Designing a minibinder for an antibiotic biosynthesis monooxygenase

The target is an antibiotic biosynthesis monooxygenase from Actinomycetes, or possibly one domain of it. The site spans a helical stretch, a neighbouring set of strands and a connecting loop. Every structure and binding effect described here comes from computation, and none from measurement.

Target sequence: MTHAGLWTVLEHRVEGDDAQRALIDALAVVHERWLPRFPGYHSTQFLASPDGRRVLSIVRWTSEADLASFEASGDHQAVMADVEAALATVPGLLDANLSRFHPVRQVQALTDPTRP

Starting binder, 93 residues: SISDMEIGYFFNRVFFANRKAEFARIKEAGADPEDLEQLASDIRSTLDKTEDLIEEVEEYDDEDEAEKKEDLLPKLKELYRSLEDFLDEVEAA

In silico complex, binder last:
């Protein structure tokens, strides 16, 4: 059984609220600059834990092959250099863990069942 | 894959730079013992992750990626040694 899409989930642990917000702001600039142009990129979602100590960066790709192509490209190096420069501006970064997932199933709320 | 291990190296290198900057700030602020102890703890966490990466890379056996492994492993070992030396410096402060 083959799953087409691939999500990358990067979890950062940080010292507190200020680092959490600075990290999200810095990474969002890099993602907005680069990622929307690549085939198969769908979206990035940044999640902040309520205790101020963790950030999730969830990048959704519609095709595992498209993500692999991006990772093999020369543009990937430029993106990672920009990520490194952005992270250098954020004090209080503690660690990061990367995980990869196939999206399998989604349940949705009803969003405008106007009739009857 | 070896690409995931390369990303791990990238982040641990970033964290090492962050620890060095924090040490400078702590020293300028008067070297509070609680701040130094927290910094040492953070360095040990980065050391542990770097050690785990070294072990993972050493066990990785894929002939198609042998050149990447040969490039990555010395970098990880150098990072580990640099972190050890830095931890010693922080603990002596």
């Amino acid at each position: 059984m083959t799953h087409a899409g691939l999500w990358t989930v990067l979890e950062h642990r940080v010292e507190g609220d200020d680092a959490q917000r600075a990290l999200i702001d810095a990474l969002a600039v890099v993602h907005e600059r680069w990622l929307p142009r690549f085939p198969g990129y769908h979206s990035t979602q940044f999640l902040a834990s309520p205790d101020g100590r963790r950030v999730l960066s969830i990048v959704r790709w519609t095709s595992e092959a498209d993500l692999a192509s991006f990772e093999a490209s020369g543009d990937h190096q430029a993106v990672m250099a920009d990520v490194e420069a952005a992270l250098a501006t954020v004090p209080g970064l503690l660690d990061a863990n990367l995980s990869r997932f196939h999206p399998v199933r989604q349940v949705q709320a009803l969003t405008d069942p106007t009739r009857p | 894959s070896i690409s995931d291990m390369e990303i791990g190296y990238f982040f641990n290198r970033v964290f090492f730079a962050n620890r060095k900057a924090e040490f400078a700030r702590i020293k300028e602020a008067g070297a509070d013992p609680e701040d130094l102890e927290q910094l040492a703890s953070d360095i040990r966490s980065t050391l542990d992750k770097t050690e785990d990466l070294i072990e993972e890379v050493e066990e990785y056996d894929d002939e198609d990626e042998a050149e990447k492994k040969e490039d990555l492993l010395p970098k990880l070992k150098e990072l580990y040694r640099s972190l050890e030396d830095f931890l010693d410096e922080v603990e002596a402060a």

The binder meets the site mainly through its first helix, with help from its second. Each variant is made from the best design so far and compared with it. Substitutions are always in the binder, and residues of the other chain are marked as the target's.

We begin with R13→E, in the first helix, where the arginine forms a salt bridge with target E84. Predicted affinity is lower. The glutamate makes no lasting contact, probably because a favorable charge pair has become two acids that repel.

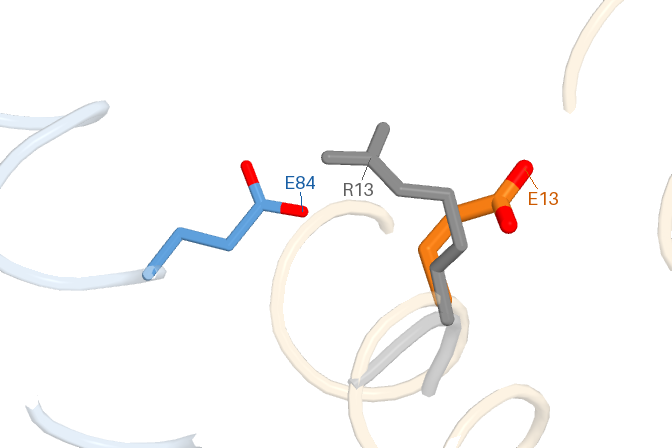
Close-up of R13→E and target E84, with the old side chain gray, the new one orange and target residues blue. The close-ups each come from a single predicted structure, whose polar contacts are dashed; the discussion ignores those that don't recur across predictions.

R13→S and R19→M come together. Besides the R13 salt bridge, this involves the hydrogen bonds from R19, also in the first helix, to the backbone of target L93 and L94. The pair is predicted to destabilize the complex. Neither new residue keeps hold of the target. Serine is short and uncharged and methionine's side chain cannot donate hydrogen bonds, so either loss could be responsible.

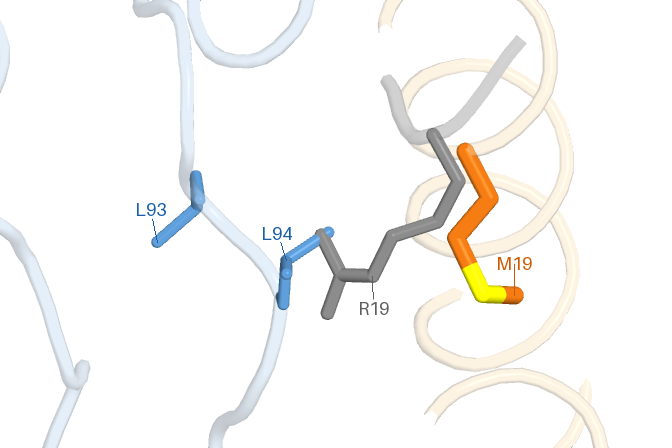
Close-up of R19→M with target L93 and L94.

Next are I7→F and S45→F. I7, in the first helix, rests on target L98, while S45, in the second, has no consistent partner. This variant is expected to be a stronger binder and becomes the best design so far. F7 reaches target M80 as well as L98, and F45 lies against target D95. The larger side chains plausibly bury more surface, though their shares cannot be separated.

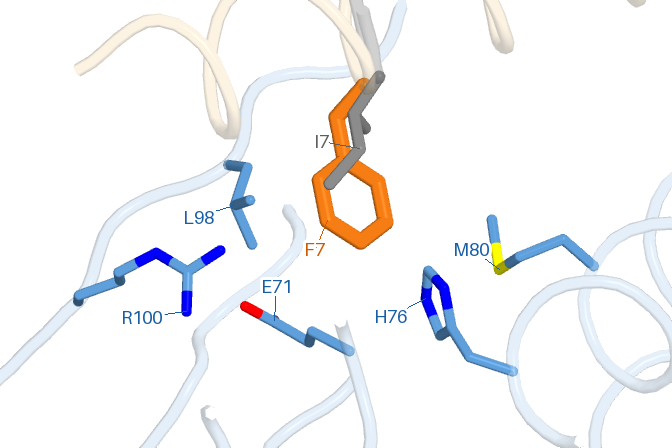
Close-up of I7→F with target E71, H76, M80, L98 and R100.

With both phenylalanines carried forward, F10→Y is combined with R13→E. F10 lies against M80, V83 and E84 on the target helix, beside the bridge from R13 to E84. Predicted affinity is much lower. The model cannot place this binder reliably, leaving no contacts to interpret. The charge reversal was already unfavorable alone, and the tyrosine may add to it.

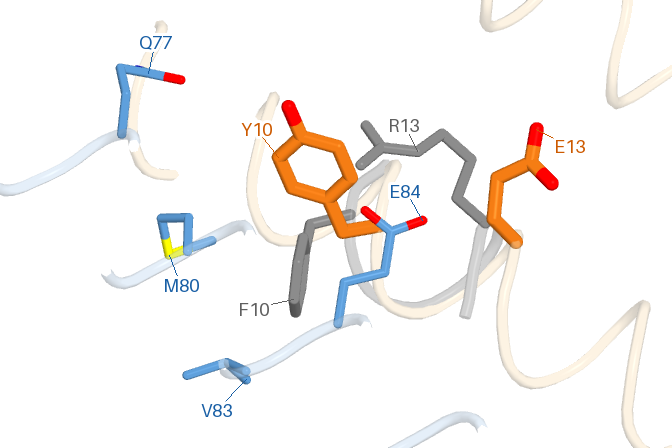
Close-up of F10→Y and R13→E with target Q77, M80, V83 and E84.

D4→W and R25→L alter opposite ends of the first helix. D4 forms a salt bridge with target R100, and R25 only grazes target P91. Together they are predicted to diminish binding sharply. No trustworthy bound arrangement emerges. Trading a charge pair for a bulky ring is a plausible cause, but the leucine cannot be ruled out.

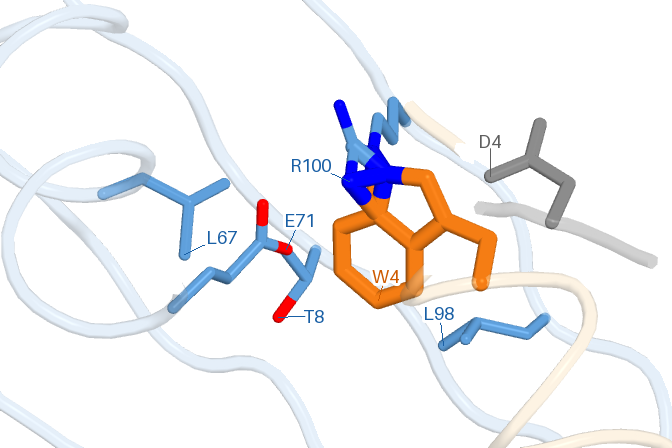
Close-up of D4→W with target T8, L67, E71, L98 and R100.

Another variant pairs D4→S with F11→G. D4 pairs with target R100, while F11 nestles among target L10, H12, L87 and A96. A much weaker binder is expected, and its position on the target is uncertain. Glycine removes a well-packed ring and tends to loosen helices, which could compound the loss of the acid.

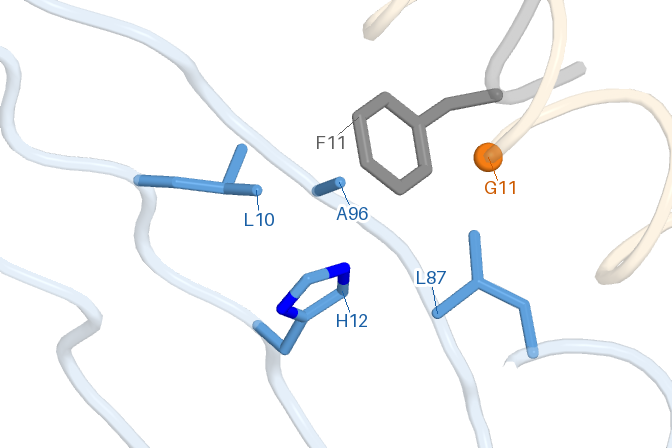
Close-up of F11→G with target L10, H12, L87 and A96.

Now F10→Y is made alone, adding a hydroxyl to the ring that touches target M80, V83 and E84. It is predicted to destabilize the complex greatly. Of those three partners, tyrosine retains only M80. Perhaps the rigid ring cannot accommodate the extra group without moving away from the target helix.

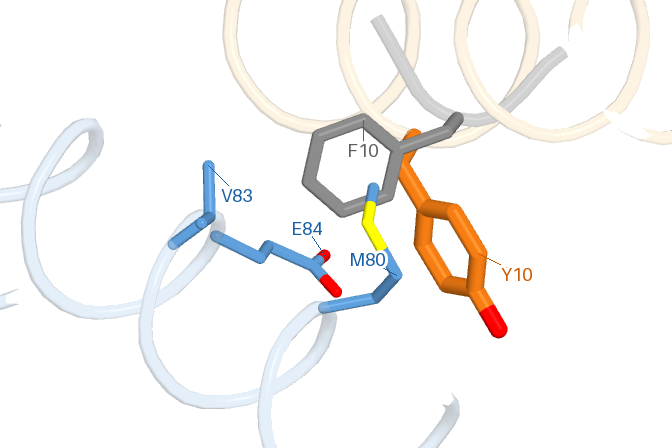
Close-up of F10→Y with target M80, V83 and E84.

F10→Y is then joined by F15→K. While F10 faces the target helix, F15 covers target L93, L94, D95 and A96. Predicted affinity is far lower. Y10 touches M80 and E84, and K15 keeps only L94, with a hydrogen bond to its backbone. The binder's N-terminal end gains contacts, but F11 loses target L10 and R19 loses its bond to target L93. Tyrosine alone is costly, so the lysine's effect is unclear.

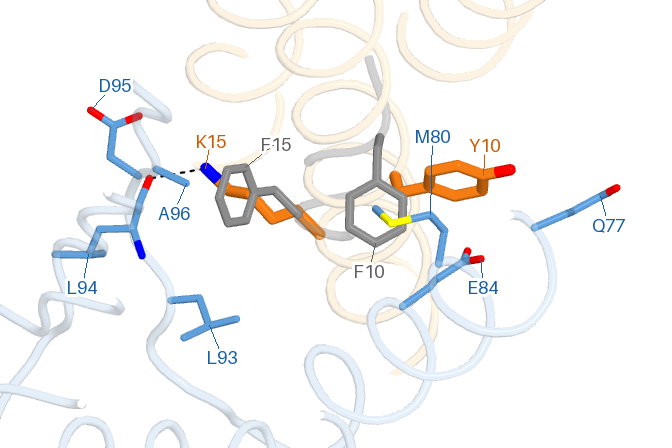
Close-up of F15→K and F10→Y with target Q77, M80, E84, L93, L94, D95 and A96.

F10→Y with R13→K changes two neighbours that both contact target E84, one by packing and one by charge. The combination is predicted to diminish binding severely. K13 preserves the salt bridge and Y10 touches target M80 and E84, but the V83 contact is gone and binder D4 approaches the like-charged target E71. The tyrosine is again the likely burden.

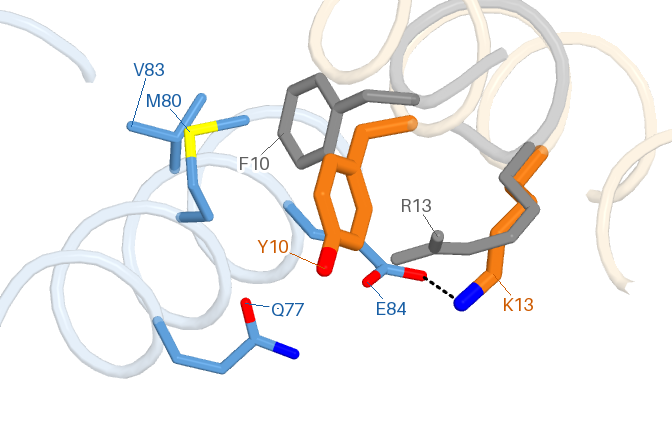
Close-up of F10→Y and R13→K with target Q77, M80, V83 and E84.

R13→K next accompanies F45→N, replacing the partner of target E84 and the ring that lies on target D95. This variant is expected to be a weaker binder. K13 now scarcely reaches E84, and N45 merely brushes target L94. Both contacts have faded, and either could account for the result.

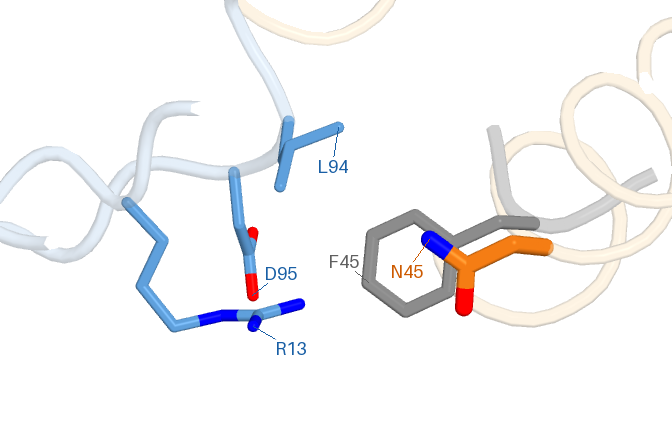
Close-up of F45→N with target R13, L94 and D95.

D42→R, in the second helix, replaces an acid that sits near another acid, target E15. Predicted affinity is essentially unchanged, and the substitution is not kept. R42 does form a salt bridge with E15 and packs against target L94. The contacts do not explain the lack of gain, although exposed charge pairs often contribute little in water.

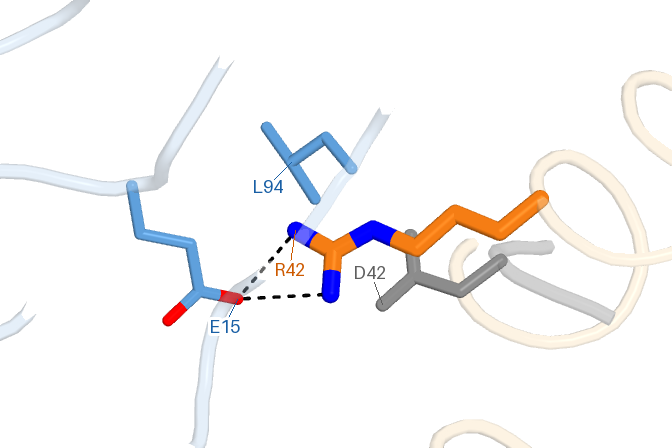
Close-up of D42→R with target E15 and L94.

F10→E and N18→S follow, both in the first helix. F10 contacts target M80, V83 and E84, and N18 hydrogen-bonds to the backbone of target V90. The pair is predicted to destabilize the complex strongly, with no dependable placement of the binder. An acid beside E84 would probably be repelled, and serine may be too short to reach the loop.

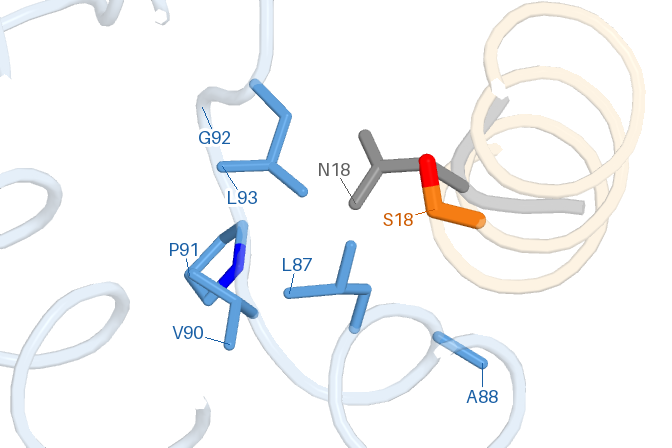
Close-up of N18→S, with the variant laid onto the earlier design's pose, showing target L87, A88, V90, P91, G92 and L93.

Consider F7→M with K49→H. F7 touches target M80 and L98, and K49, in the second helix, makes a salt bridge with target D95 and a hydrogen bond to target N97. Predicted affinity is much lower. M7 keeps both partners, whereas H49 holds neither, and F11 loses target H12. This points toward the shorter, mostly neutral histidine, without isolating it.

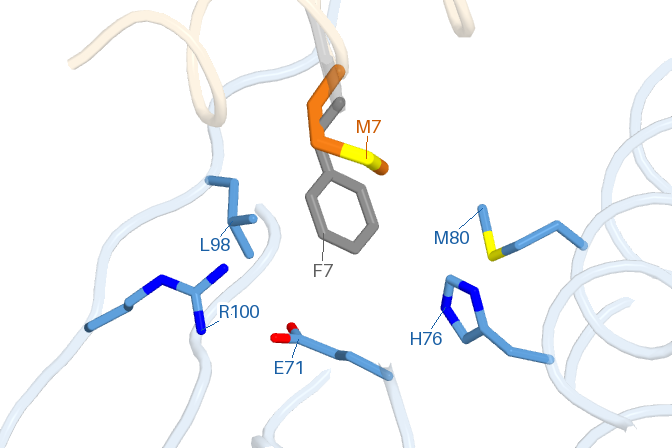
Close-up of F7→M with target E71, H76, M80, L98 and R100.

F10→H is tried with R25→F, changing the ring on target M80, V83 and E84 and the arginine that skims target P91. The result is expected to be a far weaker binder. The model settles on no reliable complex, so contacts cannot tell us which substitution matters.

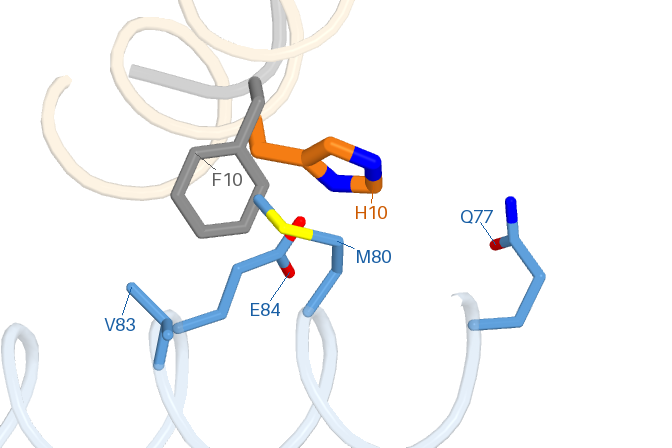
Close-up of F10→H with target Q77, M80, V83 and E84.

R13→Y and F15→S replace the salt bridge partner of target E84 and the ring spread over target L93 to A96. They are predicted to diminish binding greatly. Again the binder cannot be positioned with confidence. Losing a positive charge and a broad nonpolar surface together may leave too little to hold the helix in place.

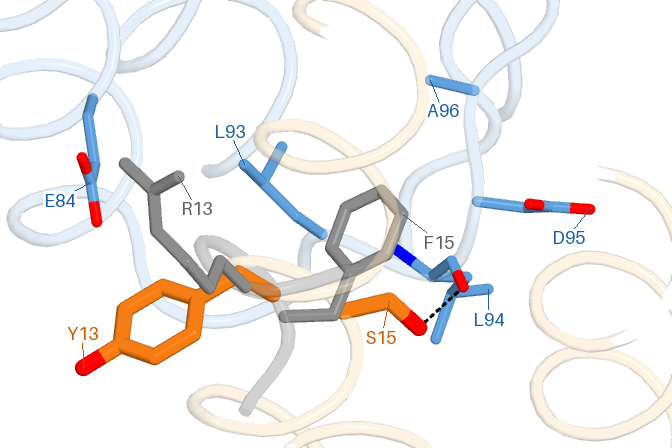
Close-up of F15→S and R13→Y with target E84, L93, L94, D95 and A96.

F10→H returns alongside F15→L. The two original rings lie on target M80, V83 and E84 and on target L93 to A96, respectively. This pair is predicted to stabilize the complex and becomes the best design so far. H10 packs against M80 and E84 and hydrogen-bonds to E84, while L15 touches only L93.

The binder also shifts. F7 moves onto target L10, V83, L87 and A96, and F11 leaves target L10 but takes up L93, L94 and D95. Binder S1 and S3 gain target R100 and E71, while R19 loses its bond to target L93. Smaller side chains may let the helix settle differently. Histidine accompanied a large predicted loss in the variant with R25→F, so its value may depend on context.

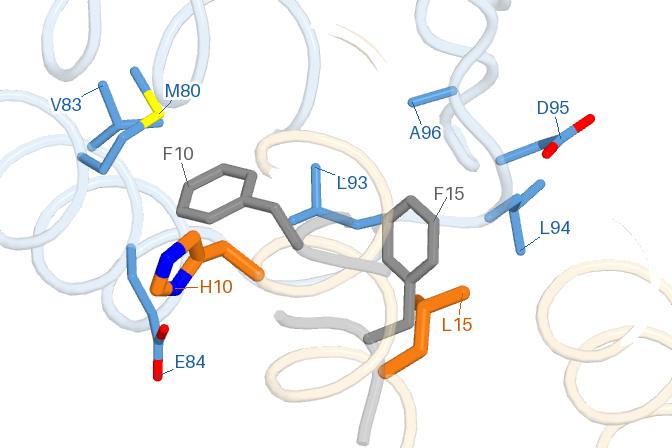
Close-up of F15→L and F10→H with target M80, V83, E84, L93, L94, D95 and A96.

From this new design come F7→V and H10→Y. F7 occupies the patch of target L10, V83, L87 and A96, and H10 contacts target M80 and E84. Predicted affinity is markedly lower. V7 touches only target L98, and Y10 only M80. Valine is probably too small to fill the patch, and tyrosine once more sits poorly against the helix.

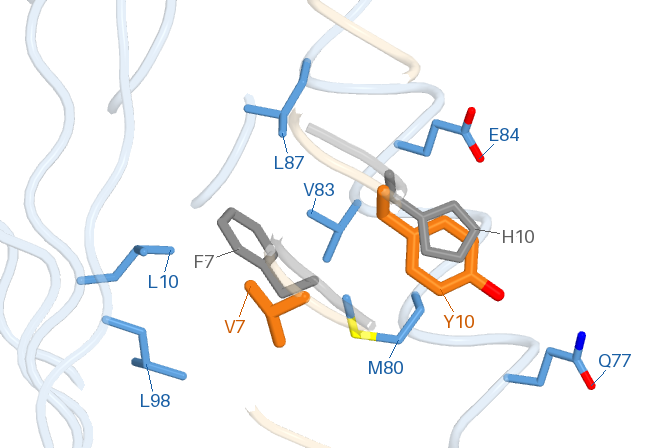
Close-up of F7→V and H10→Y with target L10, Q77, M80, V83, E84, L87 and L98.

H10→V and F11→I replace the hydrogen bond donor to target E84 and the ring that spans target H12, L87 and L93 to A96. A much weaker binder is expected. V10 still touches target M80 and E84 but cannot make the bond, and I11 retains only A96. The lost packing is a likely cause, and both branched residues are also less suited to helices.

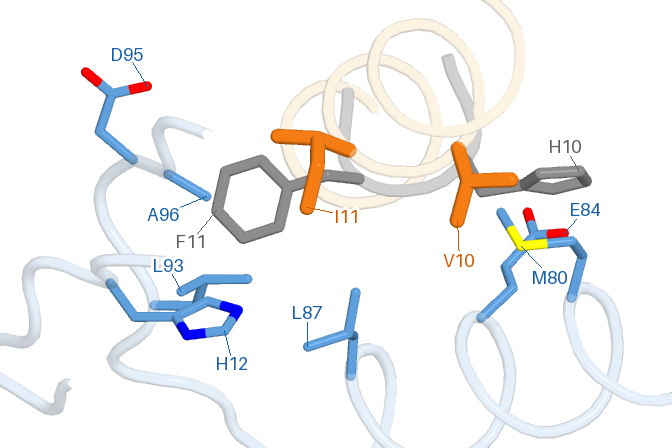
Close-up of F11→I and H10→V with target H12, M80, E84, L87, L93, D95 and A96.

H10→R is made alone, at the residue that packs against target M80 and hydrogen-bonds to target E84. It is predicted to boost binding and is kept. R10 packs against both, forms a salt bridge with E84 and adds a hydrogen bond to target Q77, while F7 regains M80. Arginine probably fits because its flexible stem can lie along the methionine while its charged tip reaches polar partners.

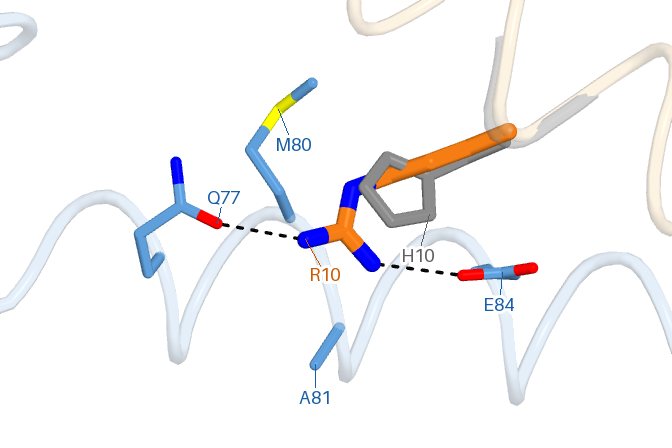
Close-up of H10→R with target Q77, M80, A81 and E84.

That variant is the best design overall. It carries I7→F, F10→R, F15→L and S45→F relative to the start, its predicted affinity is much higher, and its interface is modelled with confidence.

Final sequence: SISDMEFGYRFNRVLFANRKAEFARIKEAGADPEDLEQLASDIRFTLDKTEDLIEEVEEYDDEDEAEKKEDLLPKLKELYRSLEDFLDEVEAA

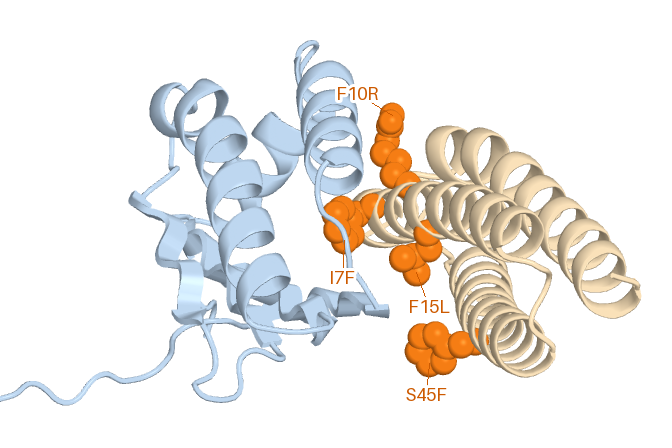
The whole final complex, with the target pale blue, the binder pale orange and the side chains that differ from the start as orange spheres.

For this target, the predictions favor a nonpolar core with complementary charges around it. Phenylalanines at binder positions 7 and 11 carry the core, the first on target L10, M80, V83 and L87, the second reaching across target H12, L87, L93, D95 and A96. V14 and L15 extend it, and leucine suffices at 15 in the shifted arrangement.

Around that core, the predictions favor arginines at binder positions 10 and 13, both paired with target E84. The favored design also keeps D4 opposite target R100, F45 against target D95, and K49 bonded to target D95 and N97, though these were only changed alongside other positions.

The clearest things to avoid are tyrosine at 10 and an acid at 13, each predicted to be unfavorable on its own. Paired substitutions also argue against shrinking 7 or 11, putting an acid at 10, making 15 polar, or removing the charge at 4 or 49. An extra salt bridge at position 42 brings no predicted benefit.